# A nanobody against the strand and helix of a monooxygenase

## The target surface

The nanobody in this study covered a patch of antibiotic biosynthesis monooxygenase from *Saccharopolyspora* formed by a β-strand, a neighboring helix and the loops that follow them. Every structure and binding outcome described here was computed, not measured.

Target sequence: MRGIDEVVPGIERPGLVRYRLRGSIVAPDQRPANLVAVRTVDTDGHDAARHLVTDVHDRIAGPPLPQGLVAAHFHISTDGTRVLLYEEWTDAESATTSTHHTEPLTPSNLYHLHRSLTRVS

Starting nanobody: QVQLVESGGGSVQAGGSLRLSCAASGSSFRIHGAGWYRQAPGKQRELVAAINPRGKTDYADFVKGRFTISRDNAKNTVYLQMNSLKPEDTAVYYCKAALRDPRGGLFYTLYWGQGTQVTVSS

In silico complex, binder last:
């Protein structure tokens, strides 16, 4: 657990973090994506970031291969202190089932790709 | 175009054996991780066996030691040896693999094979 230092309460963090794409897993024969997951983790420099990307990438591209994955894109920040994994999934169940493949990246944010609804009821 | 090509399916009597093969054709793409799946009519596709790039394997509980997944990296091929076949093993068997892009690095494409029918009669 890391303590929060002398951060002033209520301060916004309008940070621009620049990333470079370092790897991808794509499934061109998959159905269209309906959902996006974004995961991040802080790392101690470029070597740690590359090791983490390799490790997570190998878990996703290893058995069991994810069922509803449309794409996963691995980014490392230009200063090497953060990894971002951008995932596209056919459905929330598939994304949730595969969460253990992405440790230690911190909690995913799940977004439906359409602003209102993903299906007609 | 890169394709995964399954072969080795067919009809056998209960207790028989088949060996399925899954090869990546038409490119320098290398099979990284792979798995065999099966789908019987009206059922969901289910994992049968999986193998990682270094040969570590994982099996569904229903296999019960009857099937063996293996790989030959020189031939860029993954196999499923199926022994002691039962009628409930009747299904279309699909290979799914992560293929490493010839550009190197961490750029992979996941493909399904087209499937091969396995029919086990009593």
């Amino acid at each position: 657990m890391r303590g929060i230092d002398e951060v002033v309460p209520g301060i916004e963090r309008p940070g621009l973090v620049r990333y470079r794409l370092r790897g991808s897993i794509v499934a061109p024969d998959q159905r269209p994506a309906n959902l996006v997951a974004v995961r991040t983790v802080d790392t101690d420099g470029h070597d740690a970031a590359r090791h983490l990307v390799t490790d997570v990438h190998d878990r996703i591209a290893g058995p069991p291969l994810p069922q509803g994955l449309v794409a996963a894109h691995f980014h490392i920040s230009t200063d090497g202190t953060r990894v971002l994994l951008y995932e596209e999934w056919t459905d929330a169940e598939s994304a949730t089932t595969s969460t253990h493949h992405t440790e230690p990246l911190t909690p995913s944010n799940l977004y439906h790709l359409h602003r209102s609804l993903t299906r007609v009821s | 175009q890169v394709q995964l090509v399954e072969s080795g399916g067919g009809s056998v009597q209960a207790g028989g054996s088949l060996r399925l093969s899954c090869a990546a054709s038409g490119s320098s793409f290398r099979i990284h991780g792979a798995g065999w799946y099966r789908q019987a009519p009206g059922k969901q596709r289910e994992l049968v066996a999986a193998i990682n790039p270094r040969g570590k394997t994982d099996y569904a509980d229903f296999v019960k030691g009857r099937f063996t997944i293996s790989r030959d990296n020189a031939k860029n091929t993954v196999y499923l040896q199926m022994n002691s076949l039962k009628p409930e093993d009747t299904a279309v068997y699909y290979c799914k693999a992560a293929l490493r892009d010839p550009r190197g690095g961490l750029f992979y494409t996941l493909y399904w094979g087209q499937g091969t029918q396995v029919t086990v009669s009593s």

Residues are numbered sequentially along each chain, not by an antibody scheme. The nanobody's third binding loop, CDR3, paired with the target strand through backbone hydrogen bonds from Leu106, Tyr108 and Leu110 to target Ser24 and Val26. In CDR1, His32 touched target Ala61, while Ala50 and Asn52 of CDR2 rested against target Pro63.

In each round, a script introduced one or more mutations into the parent, the best nanobody so far.

## Lys96 and the CDR3 strand

In round 1, the predicted effect of Lys96Arg + Phe107Leu on binding was about neutral, and the starting design remained the parent. Arginine, long and positively charged like lysine, kept the contact with target Leu65 and the hydrogen bond to the backbone of target Pro66. Phe107 had lain along target Leu21, Arg22, Gly23 and Ser24, whereas leucine touched target Ser24 and Val26. Nearby, Leu106 lost its contacts with target Val53 and Thr54.

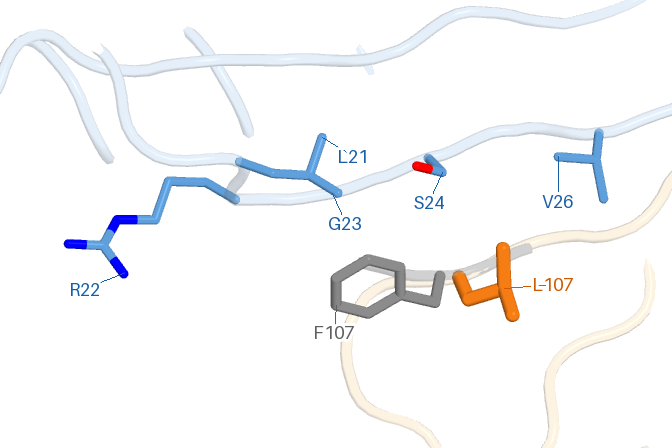
Phe107Leu beside target Leu21 to Ser24 and Val26, with the old side chain gray, the new one orange and target residues blue. Only one of the repeated predictions is pictured each time, with dashes for its possible hydrogen bonds; a bond that most other predictions lack is treated as absent in the text.

In the Leu106Ser variant of round 2, predicted recognition of the target was far poorer. Leucine had rested against Val53, Thr54 and His57 of the target helix, but the variant had no reliable bound structure. Small, polar serine probably could not cover that surface.

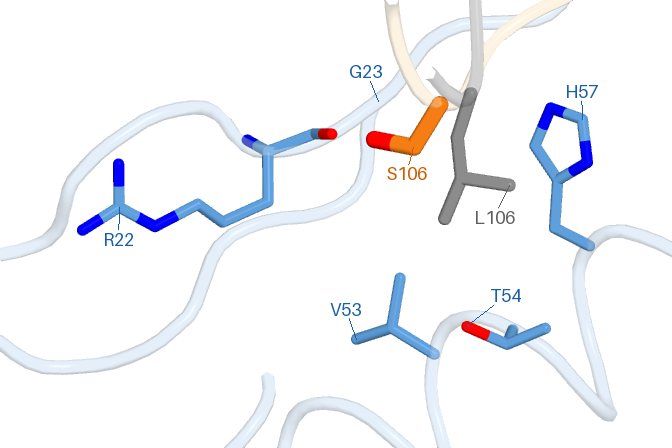
Leu106Ser overlaid on the parent's pose, near target Val53, Thr54 and His57.

Consider Phe107Arg, tried in round 3. It was predicted to hurt binding severely, and the nanobody could not be placed with confidence. The mutation removed a broad ring from the target strand and introduced a positive charge near target Arg22, either of which may have been costly.

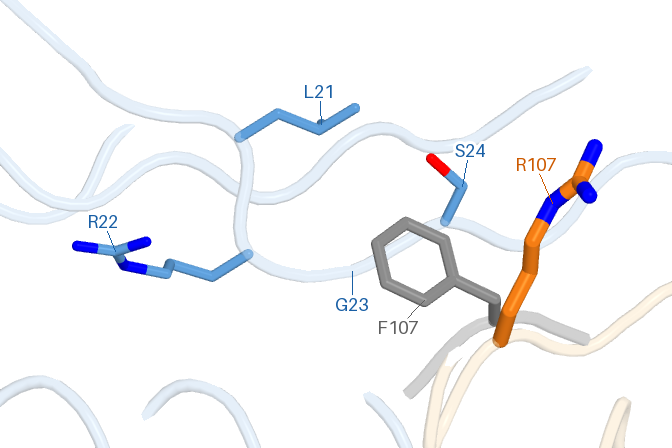
Phe107Arg overlaid on the parent's pose, beside target Leu21 to Ser24.

In round 4, the computed effect of Asn52Phe + Leu106Thr on binding was strongly negative. No dependable complex emerged. Phenylalanine may have crowded target Pro63, and the shorter threonine may have lost leucine's reach to the helix, but the pair did not separate these possibilities.

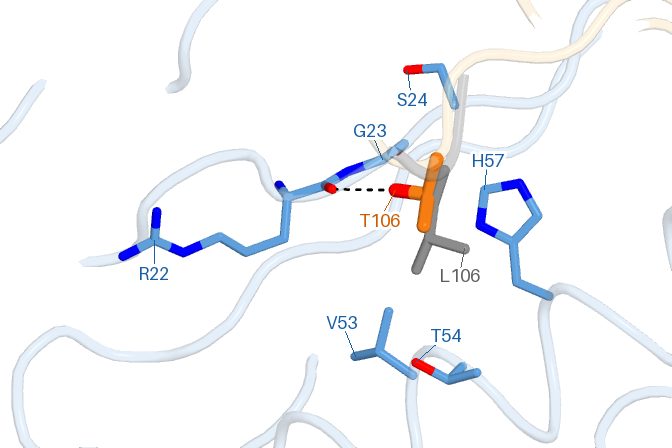
Leu106Thr with target Arg22 to Ser24, Val53, Thr54 and His57.

With Phe107His, in round 5, modeled recognition was much poorer and the binding geometry uncertain. Histidine retained a flat ring, though a smaller and more polar one. Since leucine had been tolerated in round 1, hydrophobicity seemed to matter more than aromaticity along this stretch of the target strand.

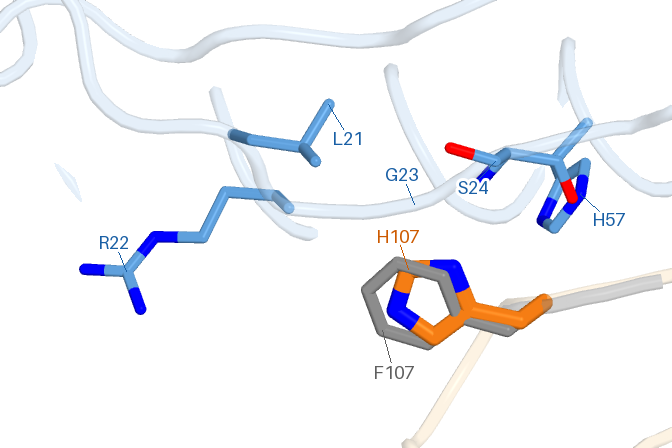
Phe107His with target Leu21 to Ser24 and His57.

Round 6 brought Phe107Arg + Thr109Gln + Leu110Thr. The combination greatly weakened predicted binding and gave no trustworthy structure. In the parent, Thr109 had touched target Val26 and Pro28, and Leu110 had met target Ile25, Ala27 and Pro66. Polar replacements would seem poorly suited to these nonpolar partners, but Phe107Arg alone had already produced a large loss.

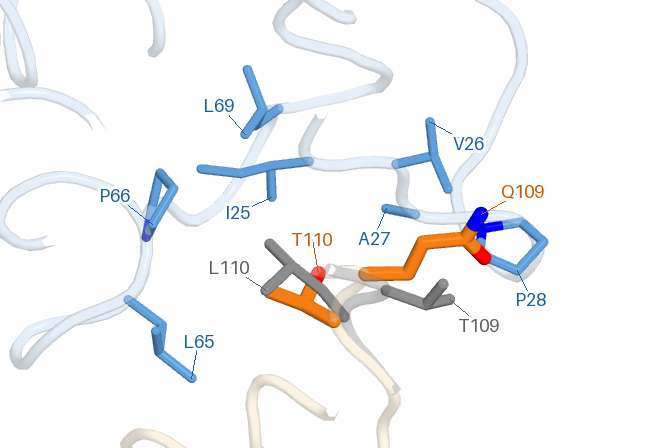
Leu110Thr and Thr109Gln overlaid on the parent's pose, near target Ile25 to Pro28, Leu65 and Pro66.

The predicted effect of Lys96Phe on binding, in round 7, was sharply negative. The variant found no convincing position on the target. Lysine had offered both a flexible hydrocarbon chain to target Leu65 and a hydrogen bond to target Pro66. A rigid ring with no hydrogen-bond donor was probably a poor substitute.

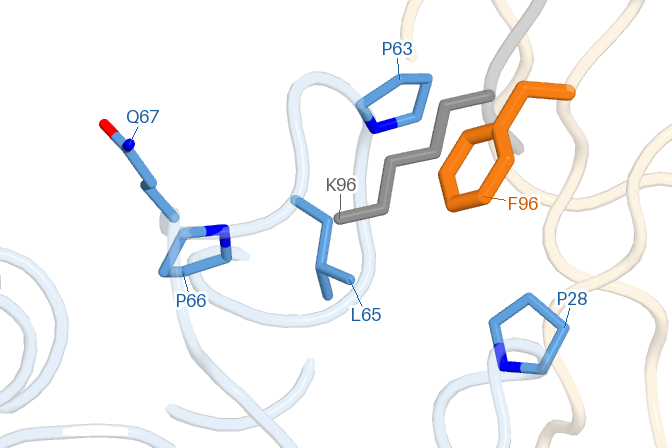
Lys96Phe with target Pro28, Pro63 and Leu65 to Gln67.

In round 8, the Leu106Gln variant was predicted to recognize the target far less well, and its placement was unreliable. Glutamine is long enough to reach as far as leucine, so size alone was unlikely to be the problem. The patch around target Val53, Thr54 and His57 appeared to favor a nonpolar side chain.

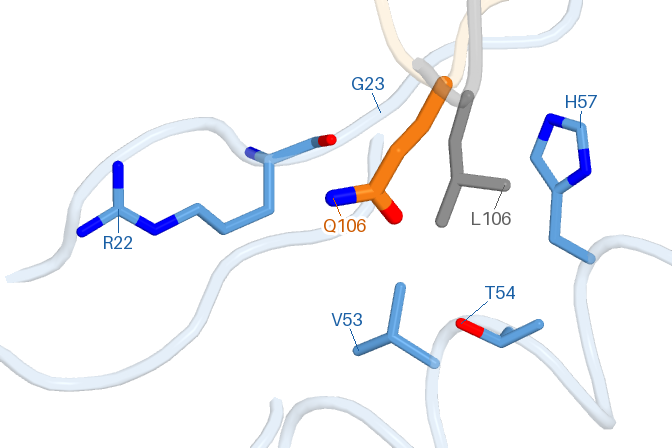
Leu106Gln overlaid on the parent's pose, near target Val53, Thr54 and His57.

Take Phe107Ser, from round 9. It badly hurt modeled binding and left the complex undefined. Serine would cover little of the surface from target Leu21 to Ser24, consistent with a need for hydrophobic bulk there.

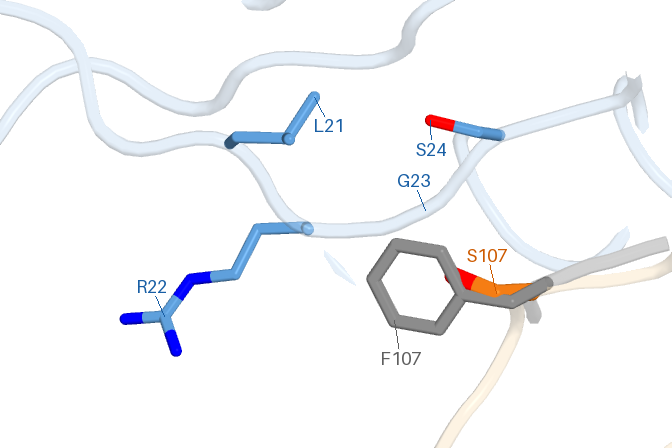
Phe107Ser beside target Leu21, Arg22, Gly23 and Ser24.

## CDR1 and the flanks of CDR3

In round 10, the expected effect of Gly33Ala + Leu110Tyr on binding was strongly negative. No reliable structure was available to explain it. Gly33 had only grazed target Ala61 and Leu65, while Leu110 had sat among nonpolar residues, where tyrosine's bulk or hydroxyl may have fitted badly. Neither mutation was tested alone.

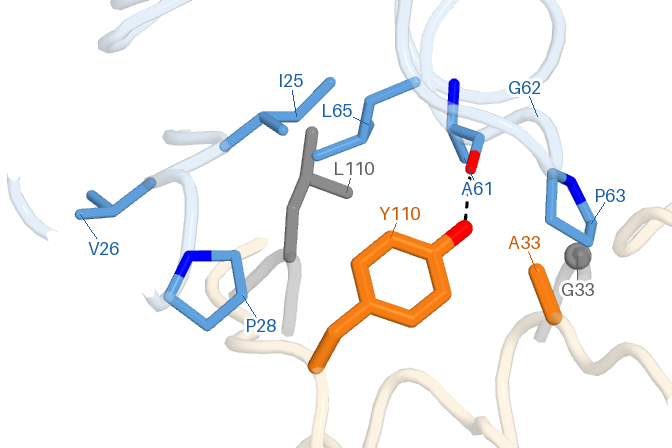
Leu110Tyr and Gly33Ala with target Ile25, Val26, Pro28, Ala61 to Pro63 and Leu65.

For Ala98Lys + Thr109Ser, in round 11, computed recognition was much poorer, with no credible bound arrangement. Ala98 had lain against target Ala61, perhaps leaving too little room for a long, charged lysine. Serine also removed a methyl group from the residue touching target Val26 and Pro28.

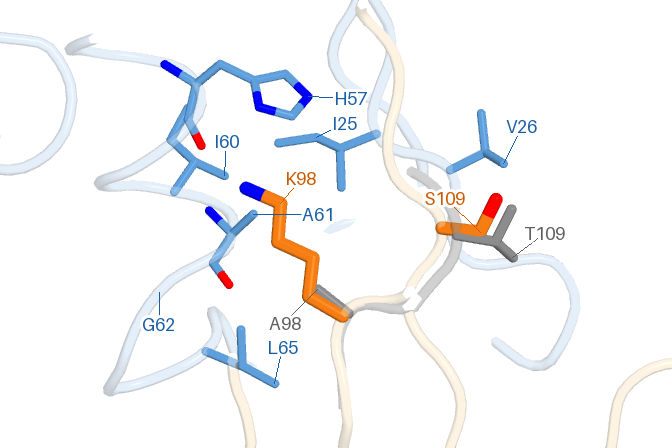
Ala98Lys and Thr109Ser overlaid on the parent's pose, near target Ile25, Val26, His57, Ala61 and Leu65.

Round 12 turned to Ala34Pro + Leu106Arg. The pair was predicted to impair binding severely, and its contacts could not be established. Arginine put a charge where leucine had met the target helix. Ala34 had only brushed target Pro63, but proline restricts the backbone and might have disturbed the nanobody's own fold.

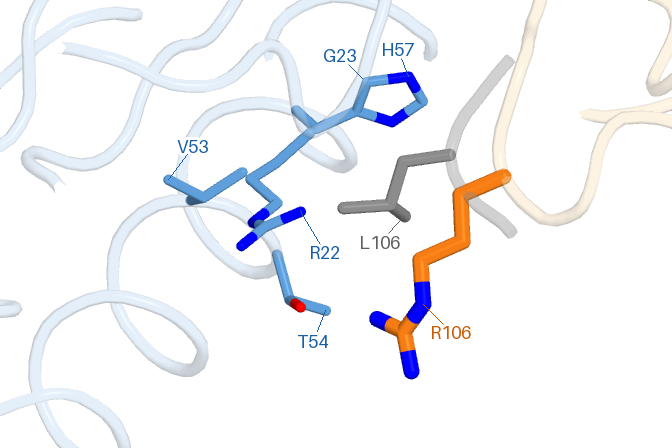
Leu106Arg overlaid on the parent's pose, near target Arg22, Val53, Thr54 and His57.

In round 13, the modeled effect of Ala97Leu + Phe107Leu on binding was heavily negative, and the complex was uncertain. Phe107Leu had been tolerated alongside Lys96Arg, so suspicion fell on Ala97Leu, although neither was isolated. Ala97's marginal contact with target Leu65 did not explain so large a loss.

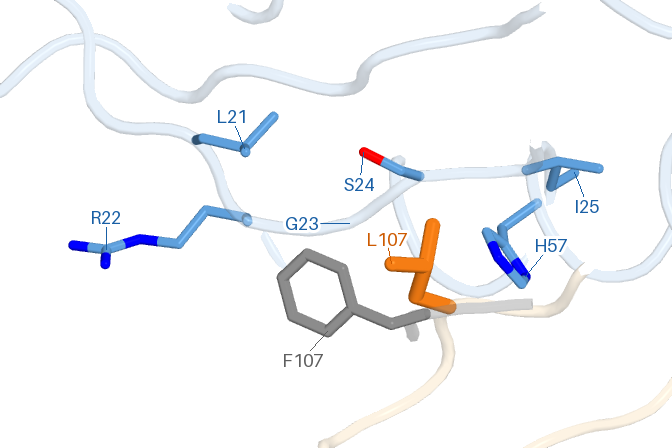
Phe107Leu overlaid on the parent's pose, near target Leu21 to Ile25 and His57.

## CDR2 and the end of the target helix

In the Asn52Pro + Ala98Thr + Tyr108Arg variant of round 14, predicted recognition was far poorer. No dependable binding geometry remained. Tyr108 had lain against target His57 and Ala61, Ala98 against that same alanine, and Asn52 against target Pro63. A new charge, added bulk or a constrained CDR2 backbone could each have contributed.

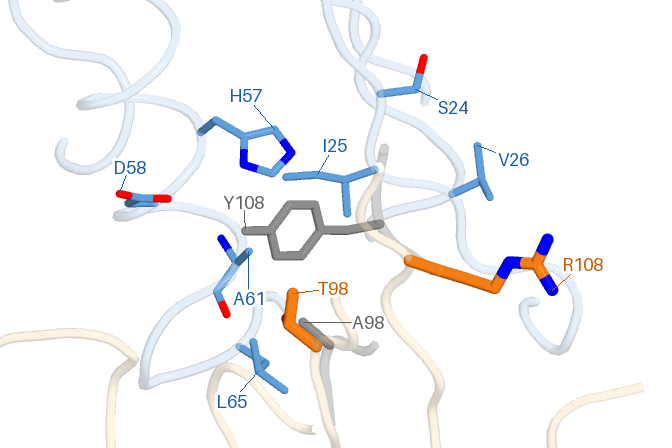
Tyr108Arg and Ala98Thr overlaid on the parent's pose, near target Ser24 to Val26, His57, Asp58 and Ala61.

Consider Gly33Ala + Pro53Asn, from round 15. The pair helped predicted binding, and the variant replaced the starting design as parent. Ala33 kept glycine's glancing contacts with target Ala61 and Leu65 and extended them to target Gly62 and Pro63. Neither residue at position 53 held a steady contact, and Ala98 lost its packing against target Ala61. These changes did not clearly explain the gain, which may have come from altered loop flexibility.

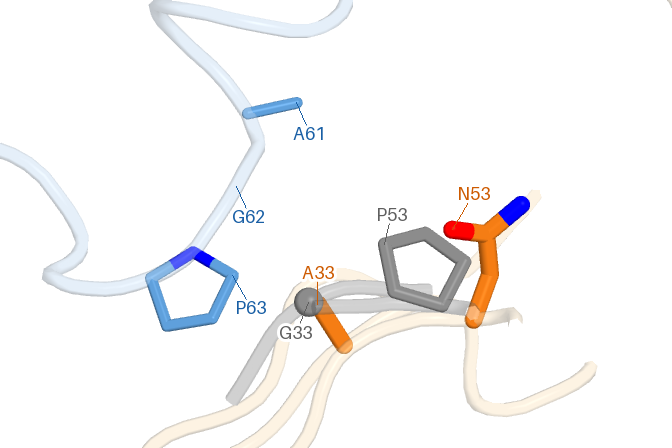
Gly33Ala and Pro53Asn with target Ala61, Gly62 and Pro63.

In round 16, the predicted effect of Asn52Asp on binding was positive, and it was carried forward with Gly33Ala + Pro53Asn. Aspartate, nearly the same shape as asparagine, still rested on target Pro63. The gains lay elsewhere: His32 and Ala98 packed against target Ala61, and Tyr111 against target Asp29. The new charge had no evident partner, so it may have acted indirectly by adjusting how the loops sat.

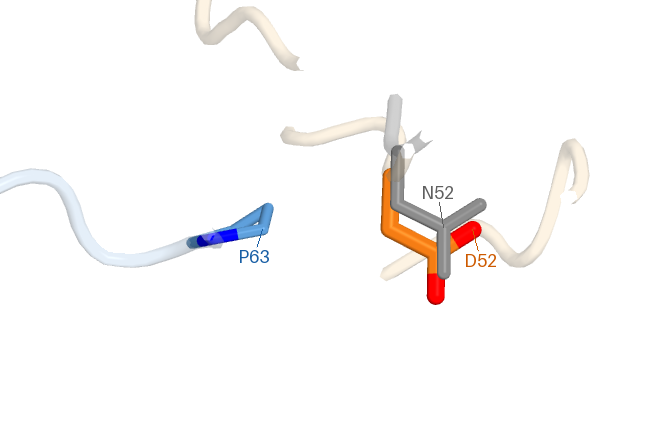
Asn52Asp beside target Pro63.

## CDR3 between strand and helix

With Gly104Arg + Tyr108Val + Leu110Phe, in round 17, modeled recognition was better, and all three mutations entered the parent. Val108 kept tyrosine's contact with target His57 but exchanged target Ala61 for Ile25. Phe110 kept target Ile25 and reached target Ala61 and Leu65 in place of Ala27 and Pro66. Both retained their backbone hydrogen bonds, while Arg104, like the glycine before it, had no steady target contact.

Valine favors strand conformations, and its small size may have made room for the ring at position 110, although no mutation could be credited alone. Elsewhere, His32 and Asn53 gained hydrogen bonds to target Asp58, and framework Leu47 met target Pro64. Packing was lost between His32 and target Ala61, Asp52 and target Pro63, and Lys96 and target Leu65.

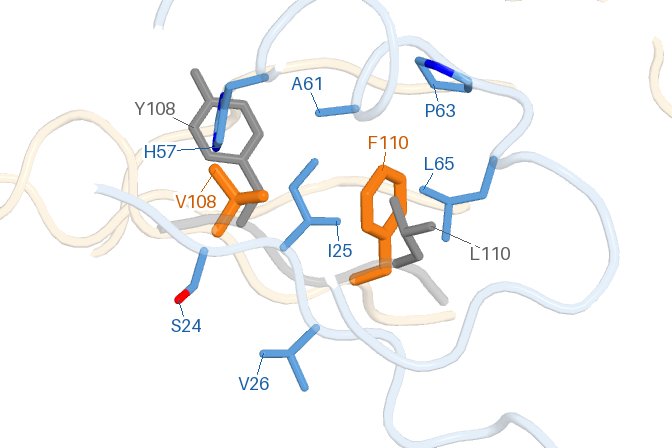
Leu110Phe and Tyr108Val with target Ser24 to Val26, His57, Ala61, Pro63 and Leu65.

Round 18 introduced Ala50Leu + Leu106Asp + Phe107Tyr. The combination greatly reduced predicted binding and gave no reliable complex, so the parent was kept. Aspartate against the target helix fitted the pattern of unfavorable polar residues at position 106. A bulkier residue facing target Pro63, or a new hydroxyl over the target strand, may also have contributed.

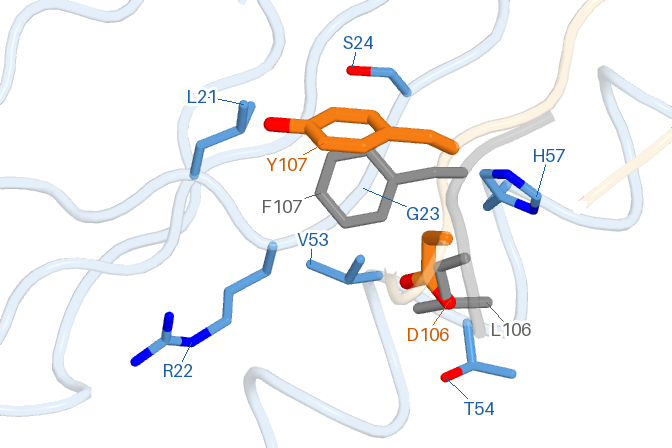
Leu106Asp and Phe107Tyr overlaid on the parent's pose, near target Leu21 to Ser24, Val53, Thr54 and His57.

## The whole interface

The best design came from round 17 and carried Gly33Ala + Asn52Asp + Pro53Asn + Gly104Arg + Tyr108Val + Leu110Phe. It was predicted to bind far better than the starting nanobody, and its interface was modeled with confidence.

Final nanobody: QVQLVESGGGSVQAGGSLRLSCAASGSSFRIHAAGWYRQAPGKQRELVAAIDNRGKTDYADFVKGRFTISRDNAKNTVYLQMNSLKPEDTAVYYCKAALRDPRRGLFVTFYWGQGTQVTVSS

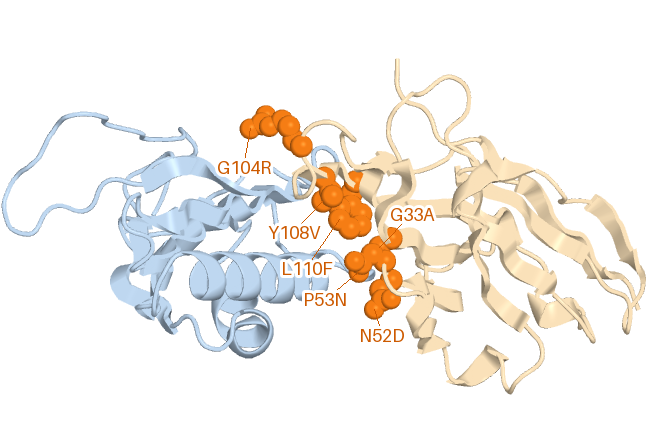
The final complex, with the target pale blue, the nanobody pale orange and side chains that differ from the start as orange spheres.

The predictions favored a CDR3 that paired its backbone with target Ser24 and Val26 and surrounded those bonds with hydrophobic side chains. Leu106 covered the target helix, and Phe107 covered the strand. A compact Val108 and an aromatic Phe110, introduced together with Arg104, jointly engaged target Ile25, His57, Ala61 and Leu65, while Thr109 met target Val26 and Pro28.

Around this core, the favored design placed small alanines at positions 33 and 50 against target Pro63, and polar His32 and Asn53 within hydrogen-bonding reach of target Asp58. Aspartate was preferred to asparagine at position 52. Framework Leu47 and Trp112 added contacts with target Pro64 and Asp29, respectively.

The predictions argued most clearly against polar or charged side chains at nanobody positions 106 and 107, and against phenylalanine at 96, where a long, basic residue was acceptable. Larger residues at 50, 97 and 98, and prolines at 34 and 52, also appeared in disfavored variants, but only alongside other mutations, so the case for avoiding them was less certain.